The starting design was a nanobody directed at a LytTR family transcriptional regulator from Prevotella sp. P2-180, whose sequence here may represent a single domain. All structures and outcomes described are computational predictions, with no measured affinities behind them.

Target sequence: MQTNISFSTYNEMYIVDCEKVIYLEADDHYTHVHYLTGAHFMVPFGLSEVMSSVDNVLSNDSFLLRLGRKYVVNLRAVFHVNTVKQVLVLSDNHGNSYSLNLPKATLRQLIDIMSEKTAHRQV

Starting nanobody: QVQLVESGGGLVQAGDSLRLSCAASGLTFSRYTMGWFRQAPGREREFVASIYGNGRTRYGTDSVKGRFAISRDNAKNTMYLQMNSLKPEDTAVYYCAAGYFSDSEEDYQYWGQGTQVTVSS

Predicted starting complex, target first:
Amino acid sequence: MQTNISFSTYNEMYIVDCEKVIYLEADDHYTHVHYLTGAHFMVPFGLSEVMSSVDNVLSNDSFLLRLGRKYVVNLRAVFHVNTVKQVLVLSDNHGNSYSLNLPKATLRQLIDIMSEKTAHRQV
Amino acid sequence: QVQLVESGGGLVQAGDSLRLSCAASGLTFSRYTMGWFRQAPGREREFVASIYGNGRTRYGTDSVKGRFAISRDNAKNTMYLQMNSLKPEDTAVYYCAAGYFSDSEEDYQYWGQGTQVTVSS
Repeated sequence: MQTNISFSTYNEMYIVDCEKVIYLEADDHYTHVHYLTGAHFMVPFGLSEVMSSVDNVLSNDSFLLRLGRKYVVNLRAVFHVNTVKQVLVLSDNHGNSYSLNLPKATLRQLIDIMSEKTAHRQV
Repeated sequence: QVQLVESGGGLVQAGDSLRLSCAASGLTFSRYTMGWFRQAPGREREFVASIYGNGRTRYGTDSVKGRFAISRDNAKNTMYLQMNSLKPEDTAVYYCAAGYFSDSEEDYQYWGQGTQVTVSS
């Protein structure tokens, strides 16, 4: 299944492969795109607009989750969630890790989502 | 495409109860915080209640908290608002919204078209 999303301005087109994304980060009217490969670039569209495109492509089977105003994260890359230190650690398949600071309440919600996703494995 | 469709609005009398529904499609429902907002004529849209994917709830004001109950059924992709002891001041268009971990209007990505609730005295 193709998971590319595209954005155009008057003079430019940006193509983002959702499968390569480890996380997205809001920066005012821009979004930082962080790929699992370590590539990092910006698109001139706010995070809400980018997430709308992600939802259209991934629909009911999204591995990208909006976490508050600042981040969208790849749930397949979640390694460690620490609500006390307010840190989310994402890990790629190449030994790199990415630490994101998030409010405790947001991290609590992530833990609950991840626990529901894996609840059957304990039985 | 993501769609949110409200239903269950109508004309009722003060003291009555009413249950609103919001059917969602085109998104991973359990991953979204769902919310209800309302807008009375000549007033700004105001937060009524929200429910996180895990069922945790928030309410906008003390008068709503004791009378309204938000709930969700993730298996049916549906959110509900049970409204009890309705008052004329509850008259408004009620909007369903889907967003992320907040009670702020700007944090809601998707919106329904609204359903009218009218409470006569």

Residues are numbered sequentially along each chain, not by an antibody scheme. In the binder's CDR1, Thr28 and Arg31 hydrogen-bonded to the backbone of the target's Ser59–Ser62 loop, and Tyr32 to target Asp55. CDR2 contributed Tyr52, which lay against target Gln109. In CDR3, Tyr100 and Phe101 covered target Arg66 through Arg69, Glu106 and Asp107 formed salt bridges with that Arg69, and the binder's own Gln109 and Tyr110 hydrogen-bonded to target Ser48 and Asp55, respectively. Each candidate carried substitutions in the binder and was compared with the reference, the best design up to that point.

The first candidate changed Leu27 to Asn and Arg31 to Phe, and predicted affinity fell. Leu27 had only grazed the target loop, whereas Arg31 had bonded to it and rested on target Leu65 and Leu75. The candidate could not be placed reliably, leaving the responsible substitution unknown.

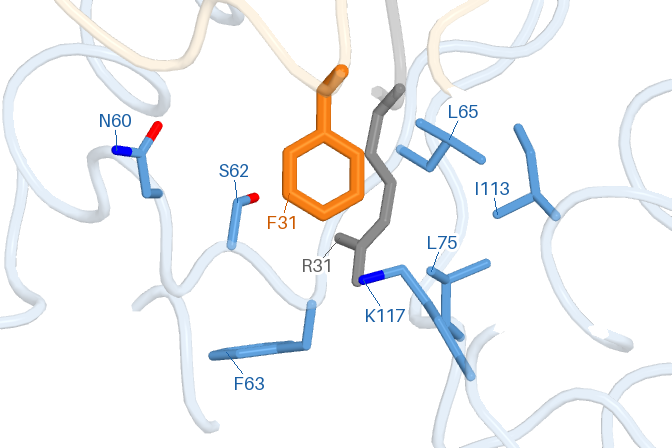
Arg31 to Phe near target Ser62, Leu65 and Leu75, with the old side chain gray, the new one orange and target residues blue. Each close-up shows one of several predicted models, with close polar atoms joined by dashes; the text goes by what most predictions agree on, which may be fewer bonds.

Arg31 to Ile, Tyr100 to Trp and Tyr110 to Arg together lowered predicted affinity. All three original side chains had made hydrogen bonds, to target Ser62, Arg66 and Asp55 in turn. None of the replacements keeps the same polar group, which may explain why no dependable binding arrangement emerged.

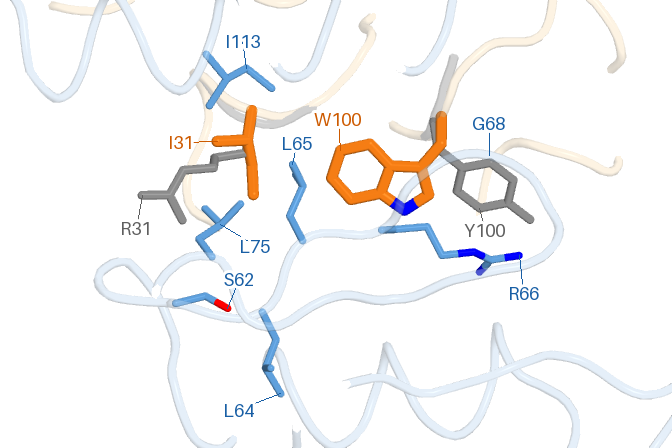
Tyr100 to Trp and Arg31 to Ile, laid onto the earlier pose near target Ser62, Leu65 and Arg66.

With Ser102 to Pro, Ser104 to Thr and Tyr110 to Leu, predicted affinity again declined. The serines had made little contact, but leucine cannot reproduce the bond from Tyr110 to target Asp55, and proline could have constrained CDR3. The pose was too uncertain to distinguish these explanations.

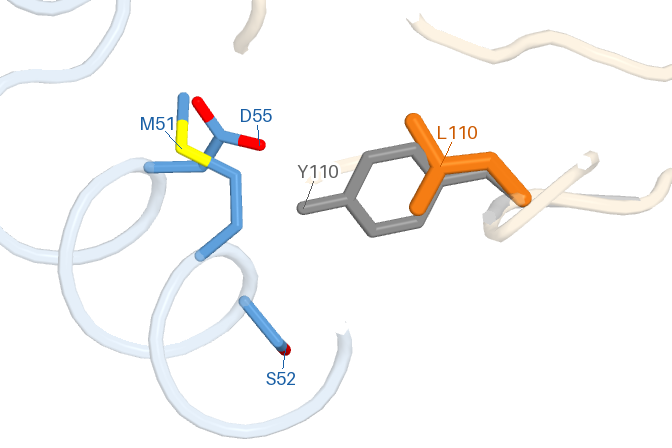
Tyr110 to Leu, laid onto the earlier pose beside target Met51, Ser52 and Asp55.

The next candidate combined Arg31 to Tyr, Gly53 to Thr and Gly99 to Ser. Predicted affinity rose, and it became the reference. Tyr31 kept the bond to the target's Ser62 backbone and the contacts with Leu65 and Leu75, while reaching Ile113 and Lys117. A neutral ring plausibly suited this largely hydrophobic patch better than a positive charge near target Lys117. Thr53 only brushed the target, Ser99 made no lasting contact, and Tyr52 lost its contact. Position 31 was therefore the likeliest source of the gain, although no candidate isolated it.

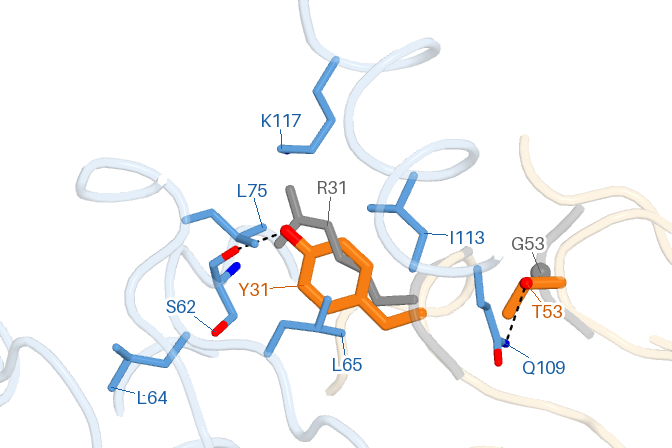
Arg31 to Tyr and Gly53 to Thr, with target Leu65, Leu75, Gln109, Ile113 and Lys117.

Changing Ser30 to Arg and Tyr52 to Leu raised predicted affinity further, and both were carried forward. Where serine had made no regular contact, Arg30 bonded to the backbone of target Ile113 and lay along Lys117, despite their like charges. Its longer reach may have helped. Neither residue at binder position 52 engaged the target, and Phe101 lost touch with target Gln109.

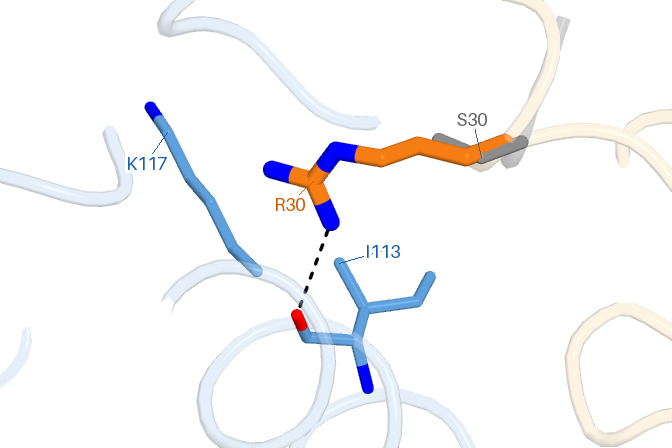
Ser30 to Arg beside target Ile113 and Lys117.

Glu106 to Asp left predicted affinity about level, so the reference stood. The shorter acid lost the salt bridge to target Arg69, and binder Gln109 lost its bonds to target Ser48 and Ser52. These peripheral interactions apparently mattered little.

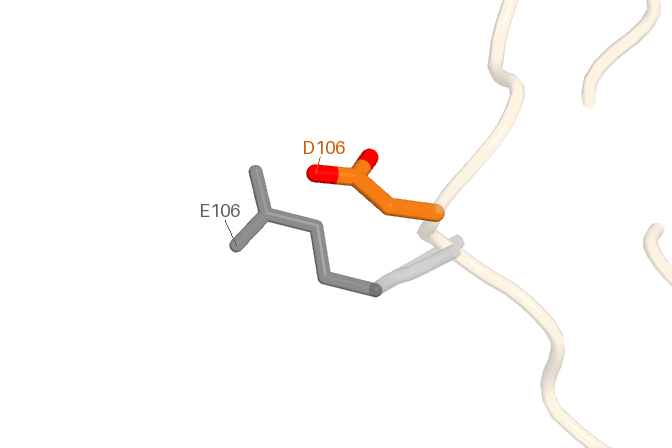
Glu106 to Asp, with the old binder laid onto the new pose and no target residue near enough to draw.

A candidate with Arg30 to Ser, Tyr32 to Gly and Thr53 to Gly showed a steep fall in predicted affinity. It removed side chains that had bonded to or, in the case of Thr53, rested on target Ile113, along with the tyrosine that bonded to Asp55. No convincing complex was obtained; the two glycines may also have loosened the loops.

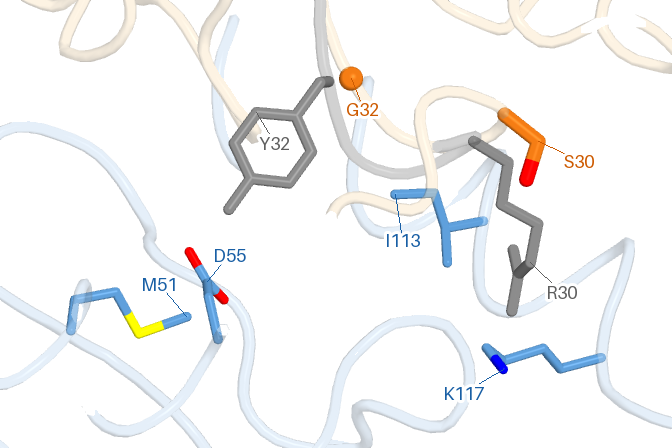
Arg30 to Ser and Tyr32 to Gly, with target Met51, Asp55, Ile113 and Lys117.

Predicted affinity also dropped sharply with Leu27 to Asn, Tyr100 to Leu and Phe101 to Tyr. Tyr100 had bonded to target Arg66 and covered Gly68, which Phe101 also touched. Losing the ring at 100 may have mattered, but so may Asn27, which had now appeared in two candidates without a credible pose.

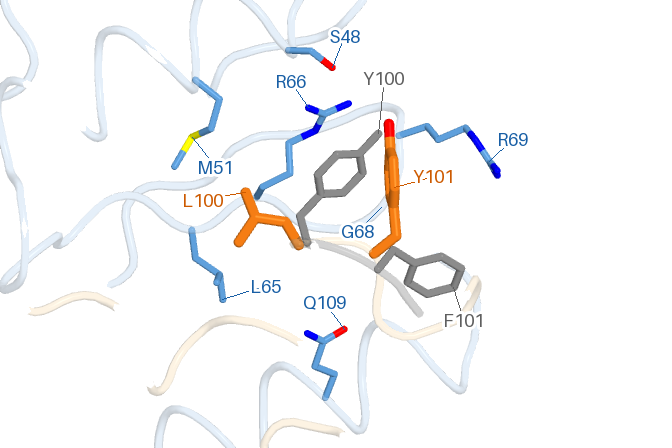
Tyr100 to Leu and Phe101 to Tyr, laid onto the earlier pose near target Arg66, Gly68 and Arg69.

Tyr32 to Phe with Gln109 to Leu made little difference to predicted affinity and was not retained. Both replacements gave up hydrogen bonds and merely skimmed target Asp55. Binder Tyr100, however, switched its bond from target Arg66 to Asp55 and gained contact with Met51, while Phe101 met Arg66. This rearrangement may have offset the losses.

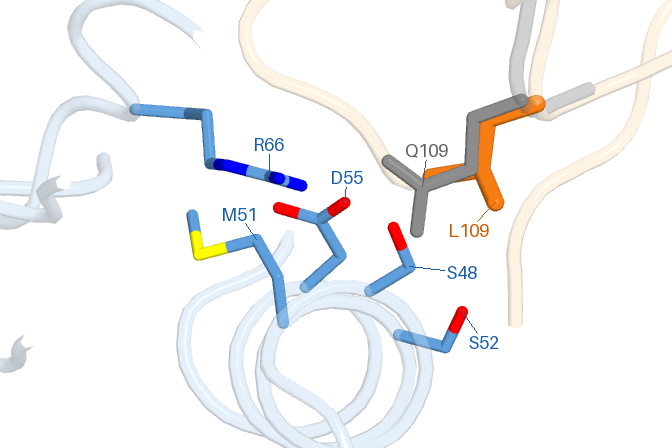
Gln109 to Leu in the binder, near target Ser48, Ser52 and Asp55.

Thr28 to Gly, Arg30 to Lys and Asn54 to Ser cut predicted affinity severely. Thr28 had held the backbone of target Ser59, Asp61 and Ser62, and glycine offers no side chain to bond with. That loss was a plausible cause, though the candidate's position was unresolved and the Arg30 contacts were also at stake.

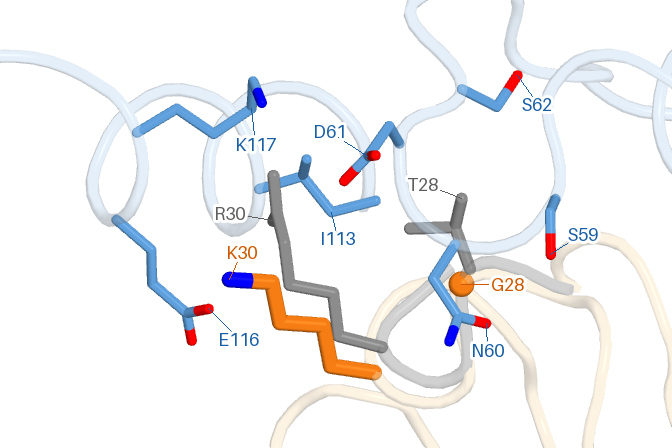
Thr28 to Gly and Arg30 to Lys, with target Ser59 through Ser62, Ile113 and Lys117.

Asn54 to Thr alone held predicted affinity steady. Threonine sat more closely against target Asp112 than asparagine had, but this contact at the rim did not earn it a place in the reference.

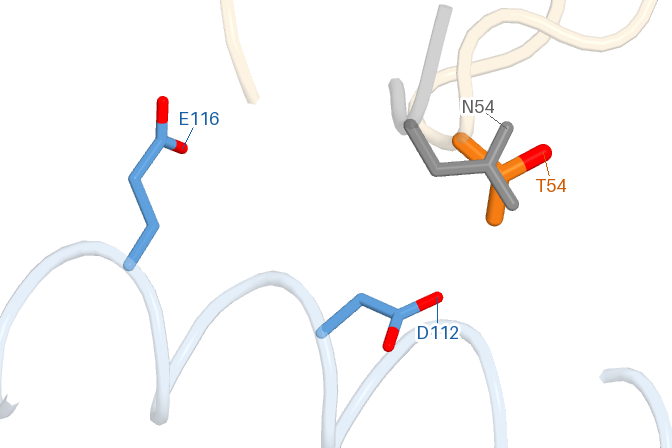
Asn54 to Thr near target Asp112 and Glu116.

Arg30 to Ser, Phe101 to Tyr and Glu105 to Asp produced no clear change in predicted affinity and were set aside. Ser30 gave up the arginine's contacts, binder Gln109 lost its bonds, and position 105 stayed clear of the target. In possible compensation, Tyr101 bonded to target Arg66 and touched Arg69, and Tyr100 reached Met51. Neither Ser30 nor Tyr101 was thus enough in itself to explain the earlier steep falls.

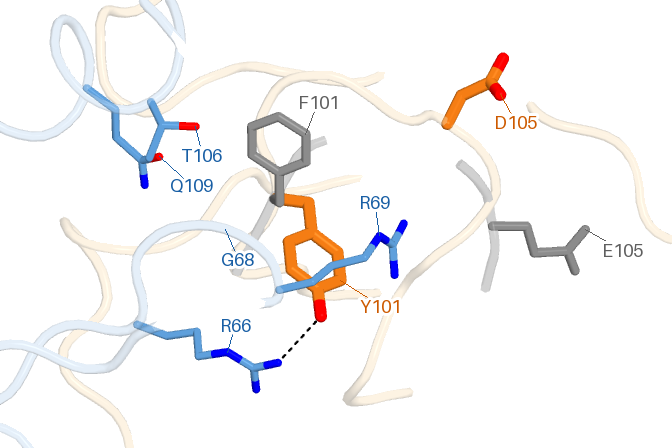
Phe101 to Tyr and Glu105 to Asp, with target Arg66, Gly68 and Arg69.

Pairing Tyr32 to Gly with Gln109 to Arg sent predicted affinity far down. The original residues had bonded to target Asp55, Ser48 and Ser52, and no trustworthy pose replaced theirs. Since those bonds had proved dispensable, the missing ring at 32 or the new charge near target Arg66 seemed likelier causes.

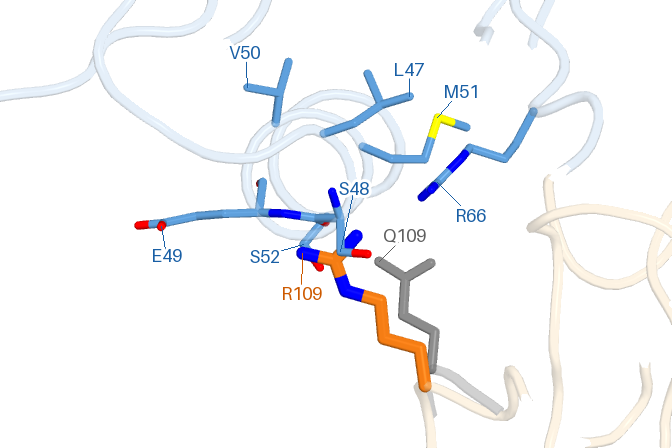
Gln109 to Arg in the binder, laid onto the earlier pose near target Ser48, Ser52 and Arg66.

Tyr32 to Asp, made alone, caused a large fall in predicted affinity and left the complex ill-defined. It replaced a hydrogen-bond donor to target Asp55 with an acid likely to repel it. With phenylalanine tolerated and both Gly32 candidates faring poorly, the ring appeared more important than its hydroxyl.

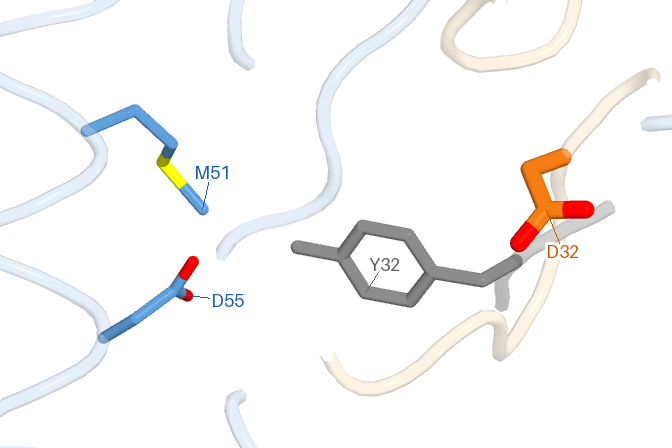
Tyr32 to Asp beside target Met51 and Asp55.

Phe101 to Ile, also made alone, raised predicted affinity greatly and gave a new reference. Phenylalanine had rested on target Gly68. Isoleucine instead nestled against target Leu67, Thr106 and Gln109, and its backbone bonded to that of Gly68. Binder Ser102 and Asp103 gained backbone hydrogen bonds to target Gln109 and Thr106, and Asp103 met Pro103, although Tyr100 lost its bond to Arg66. The compact, branched side chain probably let CDR3 settle closer than either aromatic residue allowed.

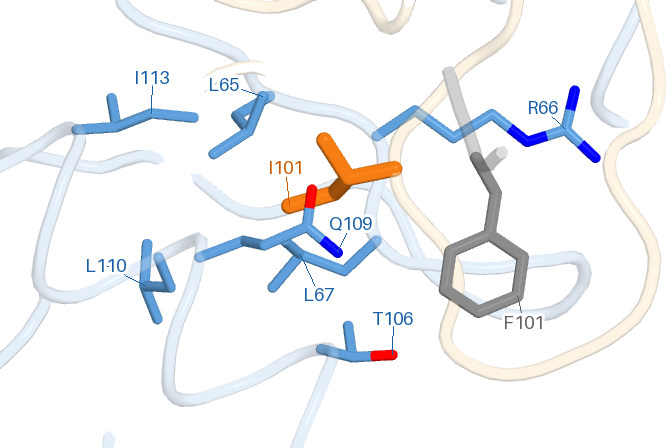
Phe101 to Ile among target Leu67, Thr106, Gln109 and Leu110.

With Thr28 to Asn and Asn54 to Val, predicted affinity was essentially unchanged, and the reference was kept. Asn28 preserved the backbone pairing with target Ser59 and bonded to Asn60 and Ser62, suggesting that another small polar residue could serve. Val54, like threonine before it, leaned on target Asp112 without evident benefit.

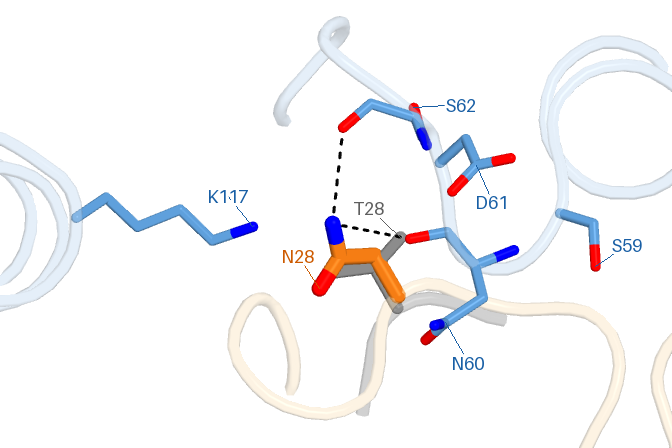
Thr28 to Asn beside target Ser59 through Ser62.

The best design overall was therefore the Ile101 candidate, which had a confidently modelled interface and far higher predicted affinity than the start. It carried Ser30 to Arg, Arg31 to Tyr, Tyr52 to Leu, Gly53 to Thr, Gly99 to Ser and Phe101 to Ile. In this complex, Arg30 also formed a salt bridge with target Glu116.

Final nanobody: QVQLVESGGGLVQAGDSLRLSCAASGLTFRYYTMGWFRQAPGREREFVASILTNGRTRYGTDSVKGRFAISRDNAKNTMYLQMNSLKPEDTAVYYCAASYISDSEEDYQYWGQGTQVTVSS

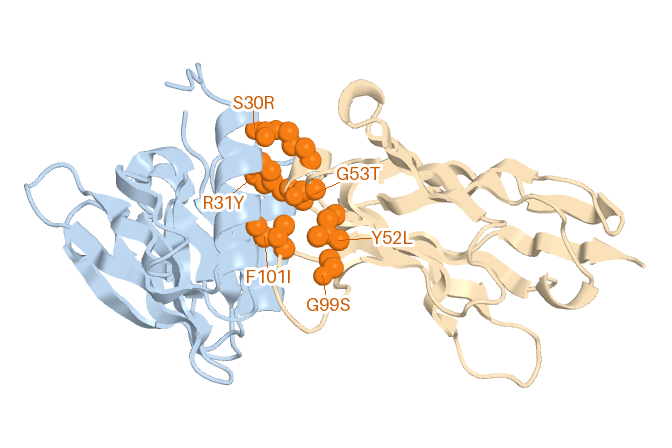
The final complex, with the target pale blue, the binder pale orange and the side chains that differ from the start as orange spheres.

For this target, the predictions favor a binder anchored by CDR1 and CDR3. The clearest preference is for a branched hydrophobic residue, isoleucine, at binder position 101, against target Leu67, Thr106 and Gln109. CDR1 appears best served by a small hydrogen-bonding residue at 28 for the target's Ser59–Ser62 loop, tyrosine at 31 over target Leu65, Leu75 and Ile113, and an aromatic ring at 32 beside target Asp55. Arginine at 30 may help but is replaceable, and binder positions 54, 106 and 109 allow some latitude. Aspartate at 32 is the clearest thing to avoid. Glycine at 28 or 32, asparagine at 27, and replacing Tyr100 or Tyr110 also accompanied falls in predicted affinity, though only in combination with other substitutions.